Student: The target is the bacterial small ribosomal subunit protein bS20: MPNIKSAIKRVQITRKRTLRNASLKSMLRTSIKKFHVTLQSGNLEAAERQLREAIRRIDKSVTKGILHRNAAARKKSRLTRKFQAAVKEQQTQQTA

The starting design is an antibody Fv, numbered sequentially along each chain: VH: EVQLVESGGGLVQPGGSLRLSCAASGFTSSKTLMHWVRQAPGKGLEWVASISTLVDETYYADSVKGRFTISADTSKNTAYLQMNSLRAEDTAVYYCARDRLVFGKDPAWGLAYWGQGTLVTVSS VL: DIQMTQSPSSLSASVGDRVTITCRASQSIDNYFAWYQQKPGKAPKLLIYSATSLQSGVPSRFSGSRSGTDFTLTISSLQPEDFATYYCQQVDVFDMIYTFGQGTKVEIK

Computed backbone of the complex, before any changes:
Amino acid sequence: MPNIKSAIKRVQITRKRTLRNASLKSMLRTSIKKFHVTLQSGNLEAAERQLREAIRRIDKSVTKGILHRNAAARKKSRLTRKFQAAVKEQQTQQTA
Amino acid sequence: EVQLVESGGGLVQPGGSLRLSCAASGFTSSKTLMHWVRQAPGKGLEWVASISTLVDETYYADSVKGRFTISADTSKNTAYLQMNSLRAEDTAVYYCARDRLVFGKDPAWGLAYWGQGTLVTVSS
Amino acid sequence: DIQMTQSPSSLSASVGDRVTITCRASQSIDNYFAWYQQKPGKAPKLLIYSATSLQSGVPSRFSGSRSGTDFTLTISSLQPEDFATYYCQQVDVFDMIYTFGQGTKVEIK
Repeated sequence: MPNIKSAIKRVQITRKRTLRNASLKSMLRTSIKKFHVTLQSGNLEAAERQLREAIRRIDKSVTKGILHRNAAARKKSRLTRKFQAAVKEQQTQQTA
Repeated sequence: EVQLVESGGGLVQPGGSLRLSCAASGFTSSKTLMHWVRQAPGKGLEWVASISTLVDETYYADSVKGRFTISADTSKNTAYLQMNSLRAEDTAVYYCARDRLVFGKDPAWGLAYWGQGTLVTVSS
Repeated sequence: DIQMTQSPSSLSASVGDRVTITCRASQSIDNYFAWYQQKPGKAPKLLIYSATSLQSGVPSRFSGSRSGTDFTLTISSLQPEDFATYYCQQVDVFDMIYTFGQGTKVEIK
């Protein structure tokens, strides 16, 4: 019965990894939503902290094999540019 | 000096389609939230849809989900509302509006800028 | 969804009166709340943003206040140009849903 015991163990490991990956993807999506919501409220101090958290979760997704390194770099670049656009707008409002 | 100008309103039959435009001028940045708000004759204000060109997201009222599509062309500083499967209850003056949206430690919310409105009449 | 109940639906007042209009939210919201004035045939005009802050160019007789889920617009001494319809508005920033109250028509006499 060794092949049956090995098959059961492989199914259990696969289920754990599937649930972990779904949880990590959900937390990443939530962190990005929090950043977007906070950025659209105009709160740059909180949005900067949330940008750093989203970047951390993107990097973790690469380490866990959920995202390719190049896709992660594109995601981080897009989020960072959105934050930089809001900082630029703040500077325009201050010089007015 | 700053302006929002709606266009594209008119008379359309039920089940028809219409595309509204909102041209913005005098603003220093196209990175913003733009909104469509409607008002049926003799009735109150109703939010319809929003687009954020800051985070590239769209949002819809339940009454229009699946029928209306908001979009923007930031190079033209213009937002659009594509209205499909129009119904009599969609008859209204359609306003575009832009948030006050002040960035900083004490941010601010409110629809500070409004266009003049464009009338959409859905009637057989 | 957060529901807004605006009251009264209409009121009659004289020039010089103190006028109070209330919006009640069905659940607690932050200061993502605004008041608008609308005259017939015109677009709405922002009066109060962030629940209590006066928009630039709006007369100081207008004020906004908050107590829990109750939001209040006050006109301390009604002027002839203040006869209009007033709307409250909140934003559910979690879902980015904008909700207006039903409106309050302020009429002379």

How does it sit?

Tutor: Every structure and binding effect here is computed rather than measured. Heavy-chain CDR-H3 lies over the target's G42–N43 loop, with F103 reaching from G42 and L44 to A86, E89 and Q90 on a neighbouring helix. Heavy-chain L33, S52, V55 and W109 surround target Q40, while light-chain CDR-L3 meets target K33 and V37.

Student: Heavy-chain L33Q: good idea or bad idea for binding?

Tutor: Bad idea here; predicted binding drops. The leucine in CDR-H1 rests against target Q40. Glutamine could offer a hydrogen bond instead, but this variant has no reliable placement on the target, so its contacts can't explain the drop.

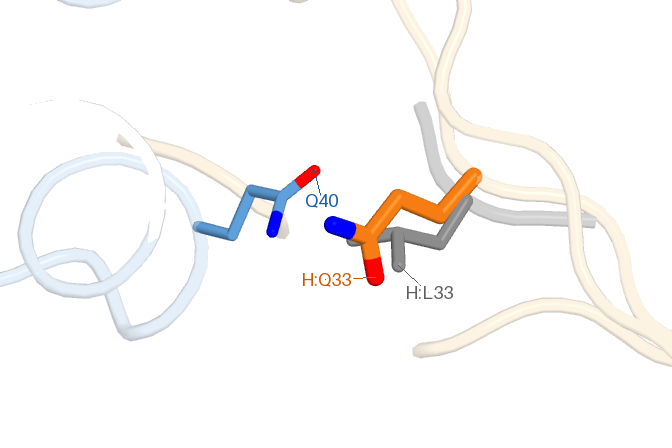
Heavy-chain L33Q beside target Q40, with the old side chain gray, the new one orange and target residues blue. In every panel, a dashed line is a polar contact in that particular model; the discussion ignores those that don't recur across predictions.

Student: After heavy-chain S29F, does the binder hold the target more or less avidly?

Tutor: Less avidly, the prediction says. This CDR-H1 serine hydrogen-bonds to target E89. Phenylalanine's position is uncertain, but it has no hydroxyl and puts a bulky, greasy ring near a charged group, which may account for the loss.

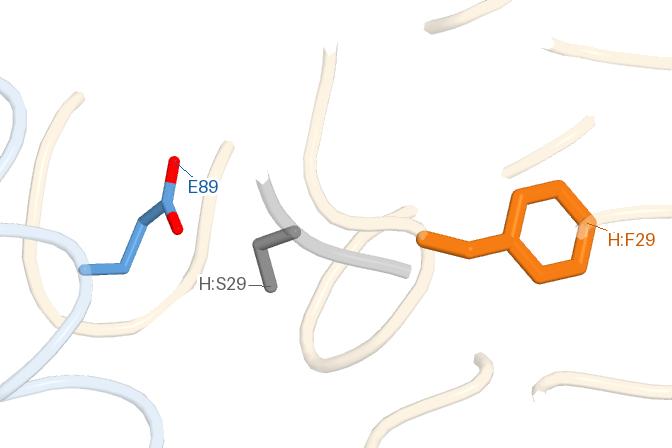
Heavy-chain S29F with target E89.

Student: If heavy-chain F103L and light-chain M96Q went in together, would the complex be more or less stable?

Tutor: Less stable, as modelled, with no dependable pose. Leucine would give up the broad ring that spans the target's loop and helix, while light-chain M96 in CDR-L3 only grazes target Q40. I suspect the ring, but the pair doesn't separate the two.

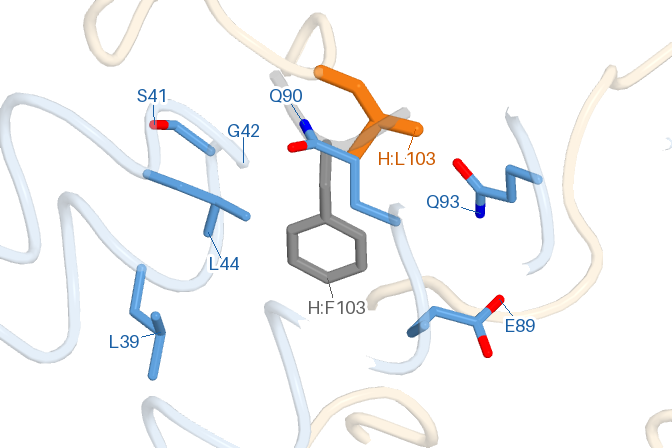
Heavy-chain F103L with target residues including G42, L44, E89 and Q90.

Student: Is heavy-chain D56L a good idea?

Tutor: No, affinity is expected to fall. The aspartate in CDR-H2 just brushes target K82, and the variant's placement is unclear. A negative charge near that lysine may help, though so faint a contact is thin evidence.

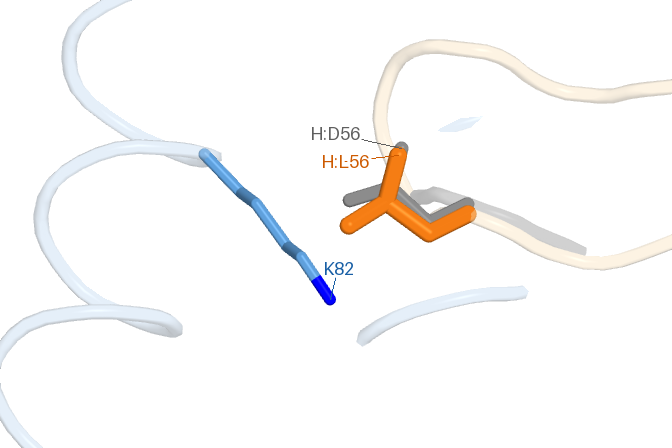
Heavy-chain D56L with target K82.

Student: With heavy-chain V55M and F103V, is binding more or less avid?

Tutor: Less avid, by the prediction. V55 in CDR-H2 nestles against target H36, Q40 and K82, its backbone hydrogen-bonding to K82. A longer methionine might crowd that spot, and valine at 103 would cover much less than a ring. With no trustworthy pose, either could be responsible.

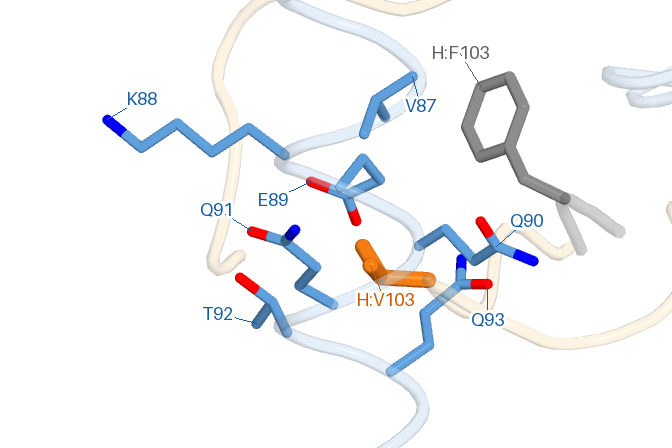
Heavy-chain F103V with target residues including E89, Q90 and Q93.

Student: Would heavy-chain P107I make the complex more or less stable?

Tutor: Less stable, computationally. This CDR-H3 proline lies against target G42 and N43. Isoleucine's contacts can't be established, but its branched bulk may fit poorly so close to the target's loop. The starting design remains our working design.

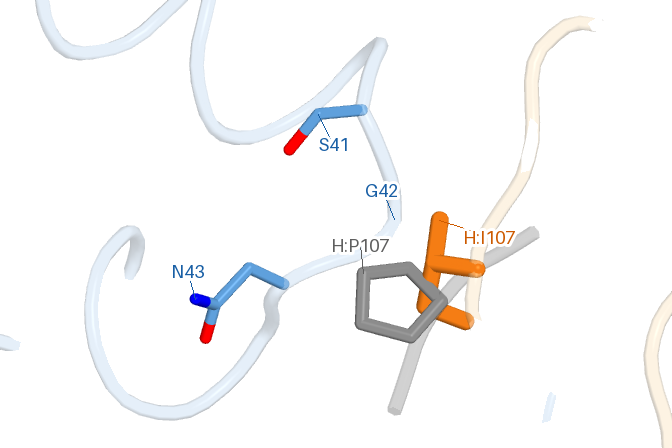
Heavy-chain P107I with target S41, G42 and N43.

Student: How about heavy-chain D99R, good or bad?

Tutor: Good; predicted affinity rises. The aspartate in CDR-H3 has no consistent contact with the target, whereas arginine hydrogen-bonds to the backbone of Q40. Its length and donor groups probably let it reach a carbonyl that aspartate cannot use. Light-chain F94 loses its backbone hydrogen bond to target K33, but the balance is favorable, and R99 joins the working design.

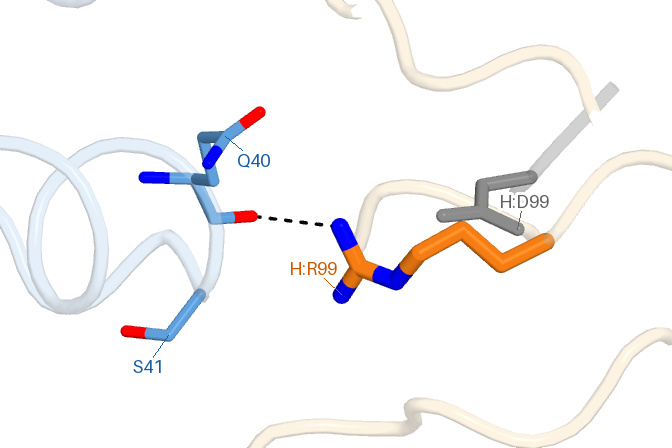
Heavy-chain D99R with target Q40 and S41.

Student: After heavy-chain V102T, does it bind more or less avidly?

Tutor: Far less avidly, the modelling suggests. V102 in CDR-H3 hardly meets target S41 and G42, and the variant has no settled pose, so contacts don't explain a loss this large. Threonine is similar in shape but polar; perhaps the loop needs a nonpolar residue here to hold its form.

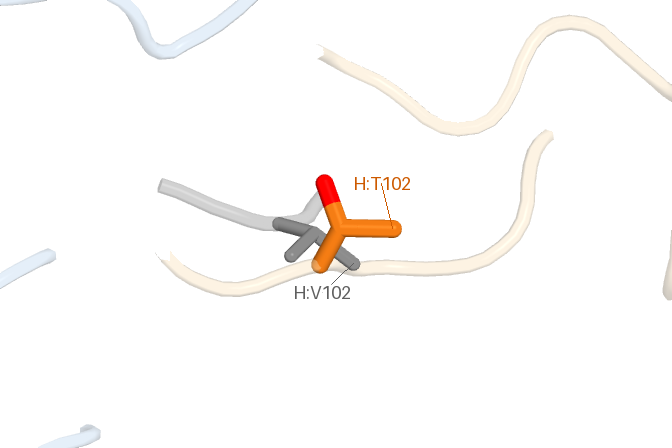
Heavy-chain V102T, with no target residue close enough to be drawn.

Student: If heavy-chain S52E and R99Y went in, would the complex be more or less stable?

Tutor: Much less stable, as predicted, and its arrangement is uncertain. S52 in CDR-H2 hydrogen-bonds to target Q40, and R99 to that residue's backbone. Glutamate brings bulk and charge, while tyrosine lacks arginine's flexible reach. Both could disturb the hold on Q40, so neither takes the blame alone.

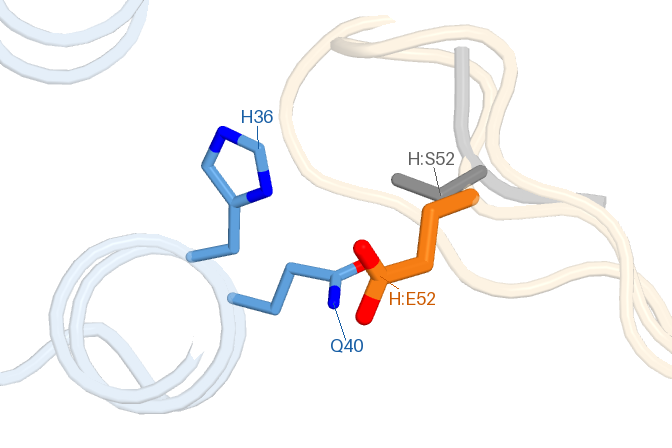
Heavy-chain S52E with target H36 and Q40.

Student: Light-chain D95K: good idea or bad?

Tutor: Neither, really. Predicted binding holds steady. The CDR-L3 aspartate forms a salt bridge with target K33, and lysine finds no lasting contact. Meanwhile heavy-chain K105 gains a salt bridge with target E45, which may compensate. The working design keeps D95.

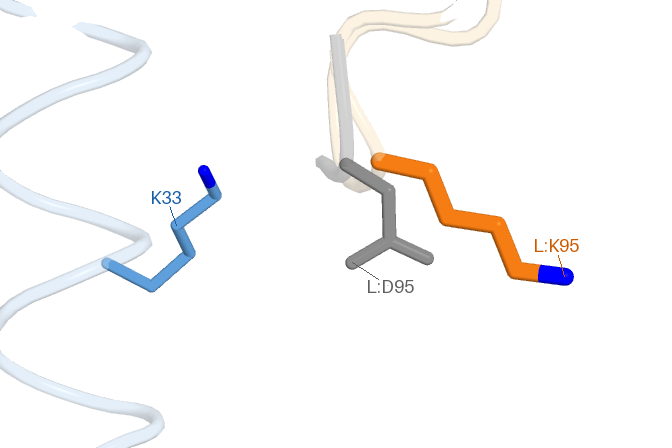
Light-chain D95K with target K33.

Student: Does heavy-chain T28V make binding more or less avid?

Tutor: Apparently neither; computed binding looks unchanged. The CDR-H1 threonine skims target Q93, while valine lies against T92, Q93 and A96. Those sit at the target's mostly polar tail, where extra nonpolar contact may be worth little. T28 stays.

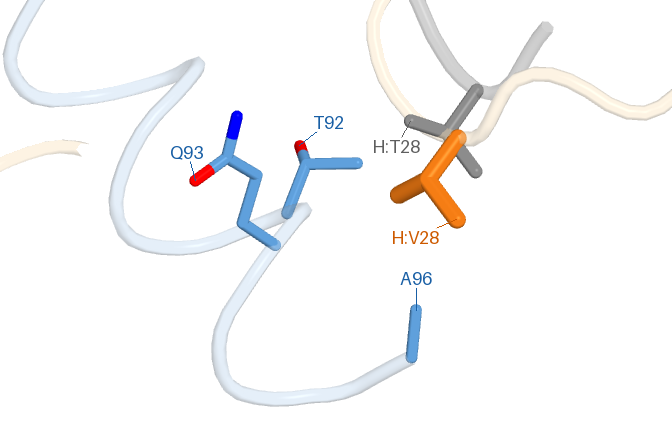
Heavy-chain T28V with target T92, Q93 and A96.

Student: Would the complex be more or less stable with heavy-chain F103Q?

Tutor: Far less stable, according to the prediction. In the working design, the ring presses against target G42, L44, E89, Q90 and Q93; with glutamine, no convincing pose emerges. This mutation comes alone, so the loss belongs to position 103. A flexible amide probably can't replace a flat surface against leucine and the carbon stems of the polar residues.

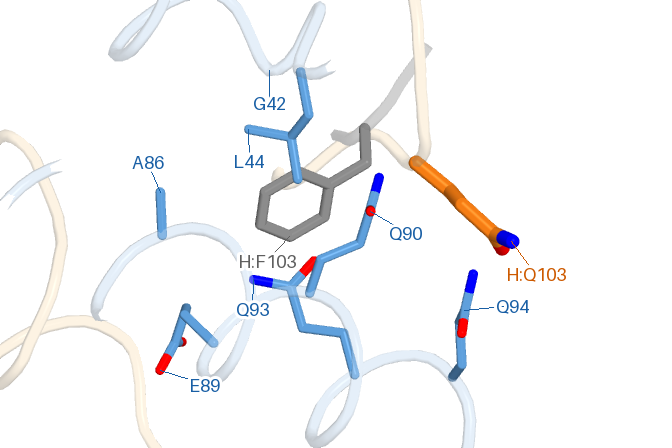
Heavy-chain F103Q with target residues including G42, L44, E89 and Q90.

Student: Heavy-chain F103H with light-chain D95I: good idea or bad?

Tutor: Bad; predicted binding drops sharply, and the placement is unresolved. Histidine offers a smaller, more polar ring, and isoleucine cannot form the salt bridge to target K33. Since D95K gives up that bridge at no clear cost, histidine is the likelier cause, although isoleucine could do its own harm.

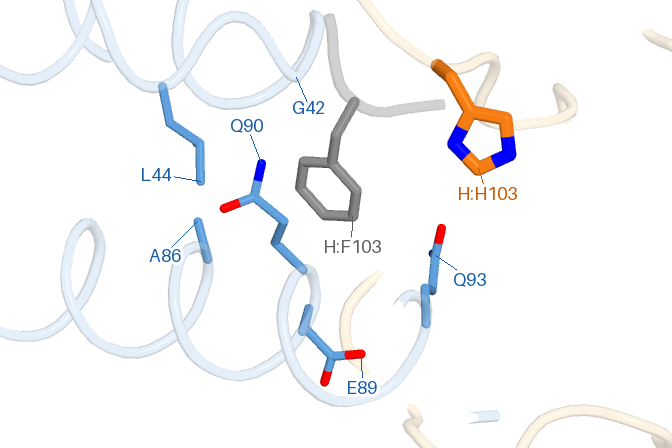
Heavy-chain F103H with target residues including G42, L44, A86 and E89.

Student: After heavy-chain F103Y, does it bind more or less avidly?

Tutor: More avidly, the prediction indicates. Tyrosine keeps phenylalanine's contacts with target G42, L44, E89, Q90 and Q93, and light-chain F94 regains its backbone hydrogen bond to target K33. The full-sized ring seems to preserve the fit. Its hydroxyl may suit the polar surroundings, though it shows no hydrogen bond to the target. Y103 enters the working design.

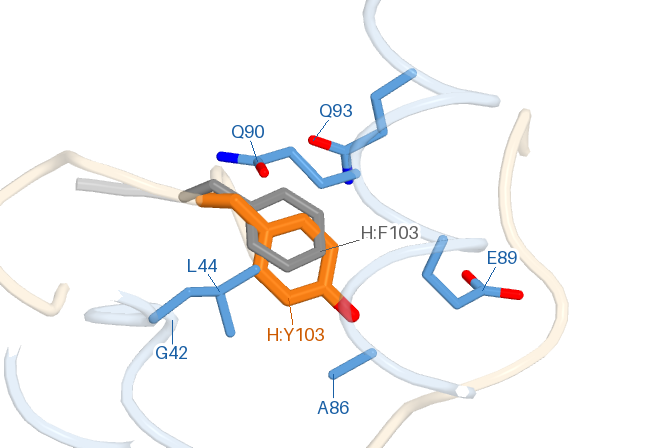
Heavy-chain F103Y with target residues including G42, L44, E89 and Q93.

Student: If heavy-chain P107S went in, would the complex be more or less stable?

Tutor: About equally stable, as modelled. Proline now leans on target S41; serine instead hydrogen-bonds to that residue's backbone, through both its own backbone and its side chain. Heavy-chain S30, K31 and D106 also gain contacts, with target E89, A85 and S41 respectively. A small residue seems to fit where isoleucine may not, but lost rigidity could offset the new bonds. P107 stays.

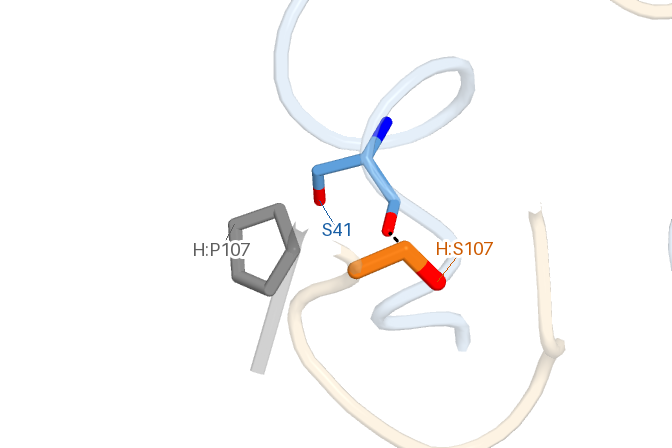
Heavy-chain P107S with target S41.

Student: Heavy-chain L33Q together with heavy-chain A108N: good idea or bad?

Tutor: Good; affinity is predicted to rise, and both are kept. L33 by now only grazes target Q40, whereas glutamine hydrogen-bonds to it. Position 108 in CDR-H3 makes no regular target contact as either residue. Heavy-chain G104 gains a backbone hydrogen bond with target N43, and light-chain M96 settles against V37 and Q40, while heavy-chain E57 loses a hydrogen bond to target H36.

L33Q alone lowers predicted binding in the first round, so context matters. N108, R99 or Y103 may help position the glutamine, but neither of this round's mutations can claim the gain alone.

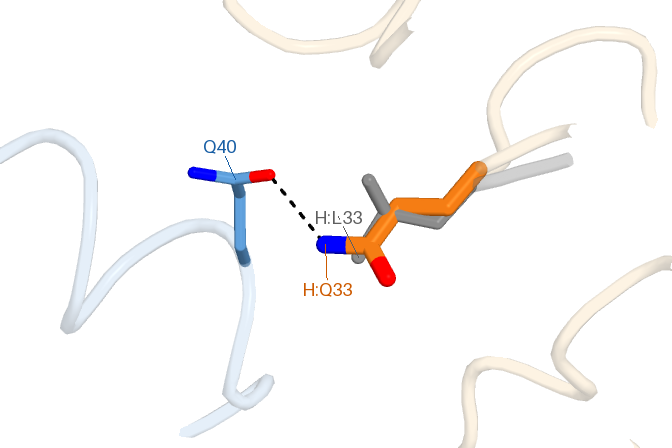
Heavy-chain L33Q with target Q40.

Student: Which design comes out best?

Tutor: The one carrying heavy-chain L33Q, D99R, F103Y and A108N. Its predicted binding is far better than the starting design's, though its modelled interface is only moderately certain. Its sequence is: VH: EVQLVESGGGLVQPGGSLRLSCAASGFTSSKTQMHWVRQAPGKGLEWVASISTLVDETYYADSVKGRFTISADTSKNTAYLQMNSLRAEDTAVYYCARRRLVYGKDPNWGLAYWGQGTLVTVSS VL: DIQMTQSPSSLSASVGDRVTITCRASQSIDNYFAWYQQKPGKAPKLLIYSATSLQSGVPSRFSGSRSGTDFTLTISSLQPEDFATYYCQQVDVFDMIYTFGQGTKVEIK

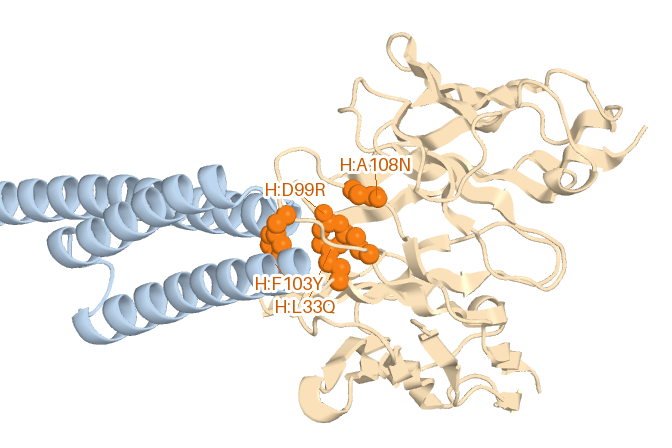
The final complex, with the target pale blue, the binder pale orange and side chains that differ from the start as orange spheres.

Student: So what does this target want from a binder?

Tutor: The predictions favor surrounding target Q40 with hydrogen-bonding partners: heavy-chain S52, Y59, a long donor like R99 for its backbone, and Q33 in the company of N108. Heavy-chain V55 and W109 and light-chain M96 supply the packing around it.

They also favor a large aromatic at heavy-chain 103, preferably tyrosine, across target G42, L44 and the helix around E89. Beside it, heavy-chain G104 bonds backbone to backbone with the target's loop. Heavy-chain 29 suits a small hydrogen-bond donor facing target E89, and 107 a compact proline or serine.

They disfavor smaller or nonaromatic replacements at heavy-chain 103, and bulky nonpolar ones at 29 and 107. Heavy-chain V102 and D56 are best kept despite their faint contacts. The light-chain salt bridge to target K33 looks negotiable, and extra packing on the target's tail brings no clear predicted gain.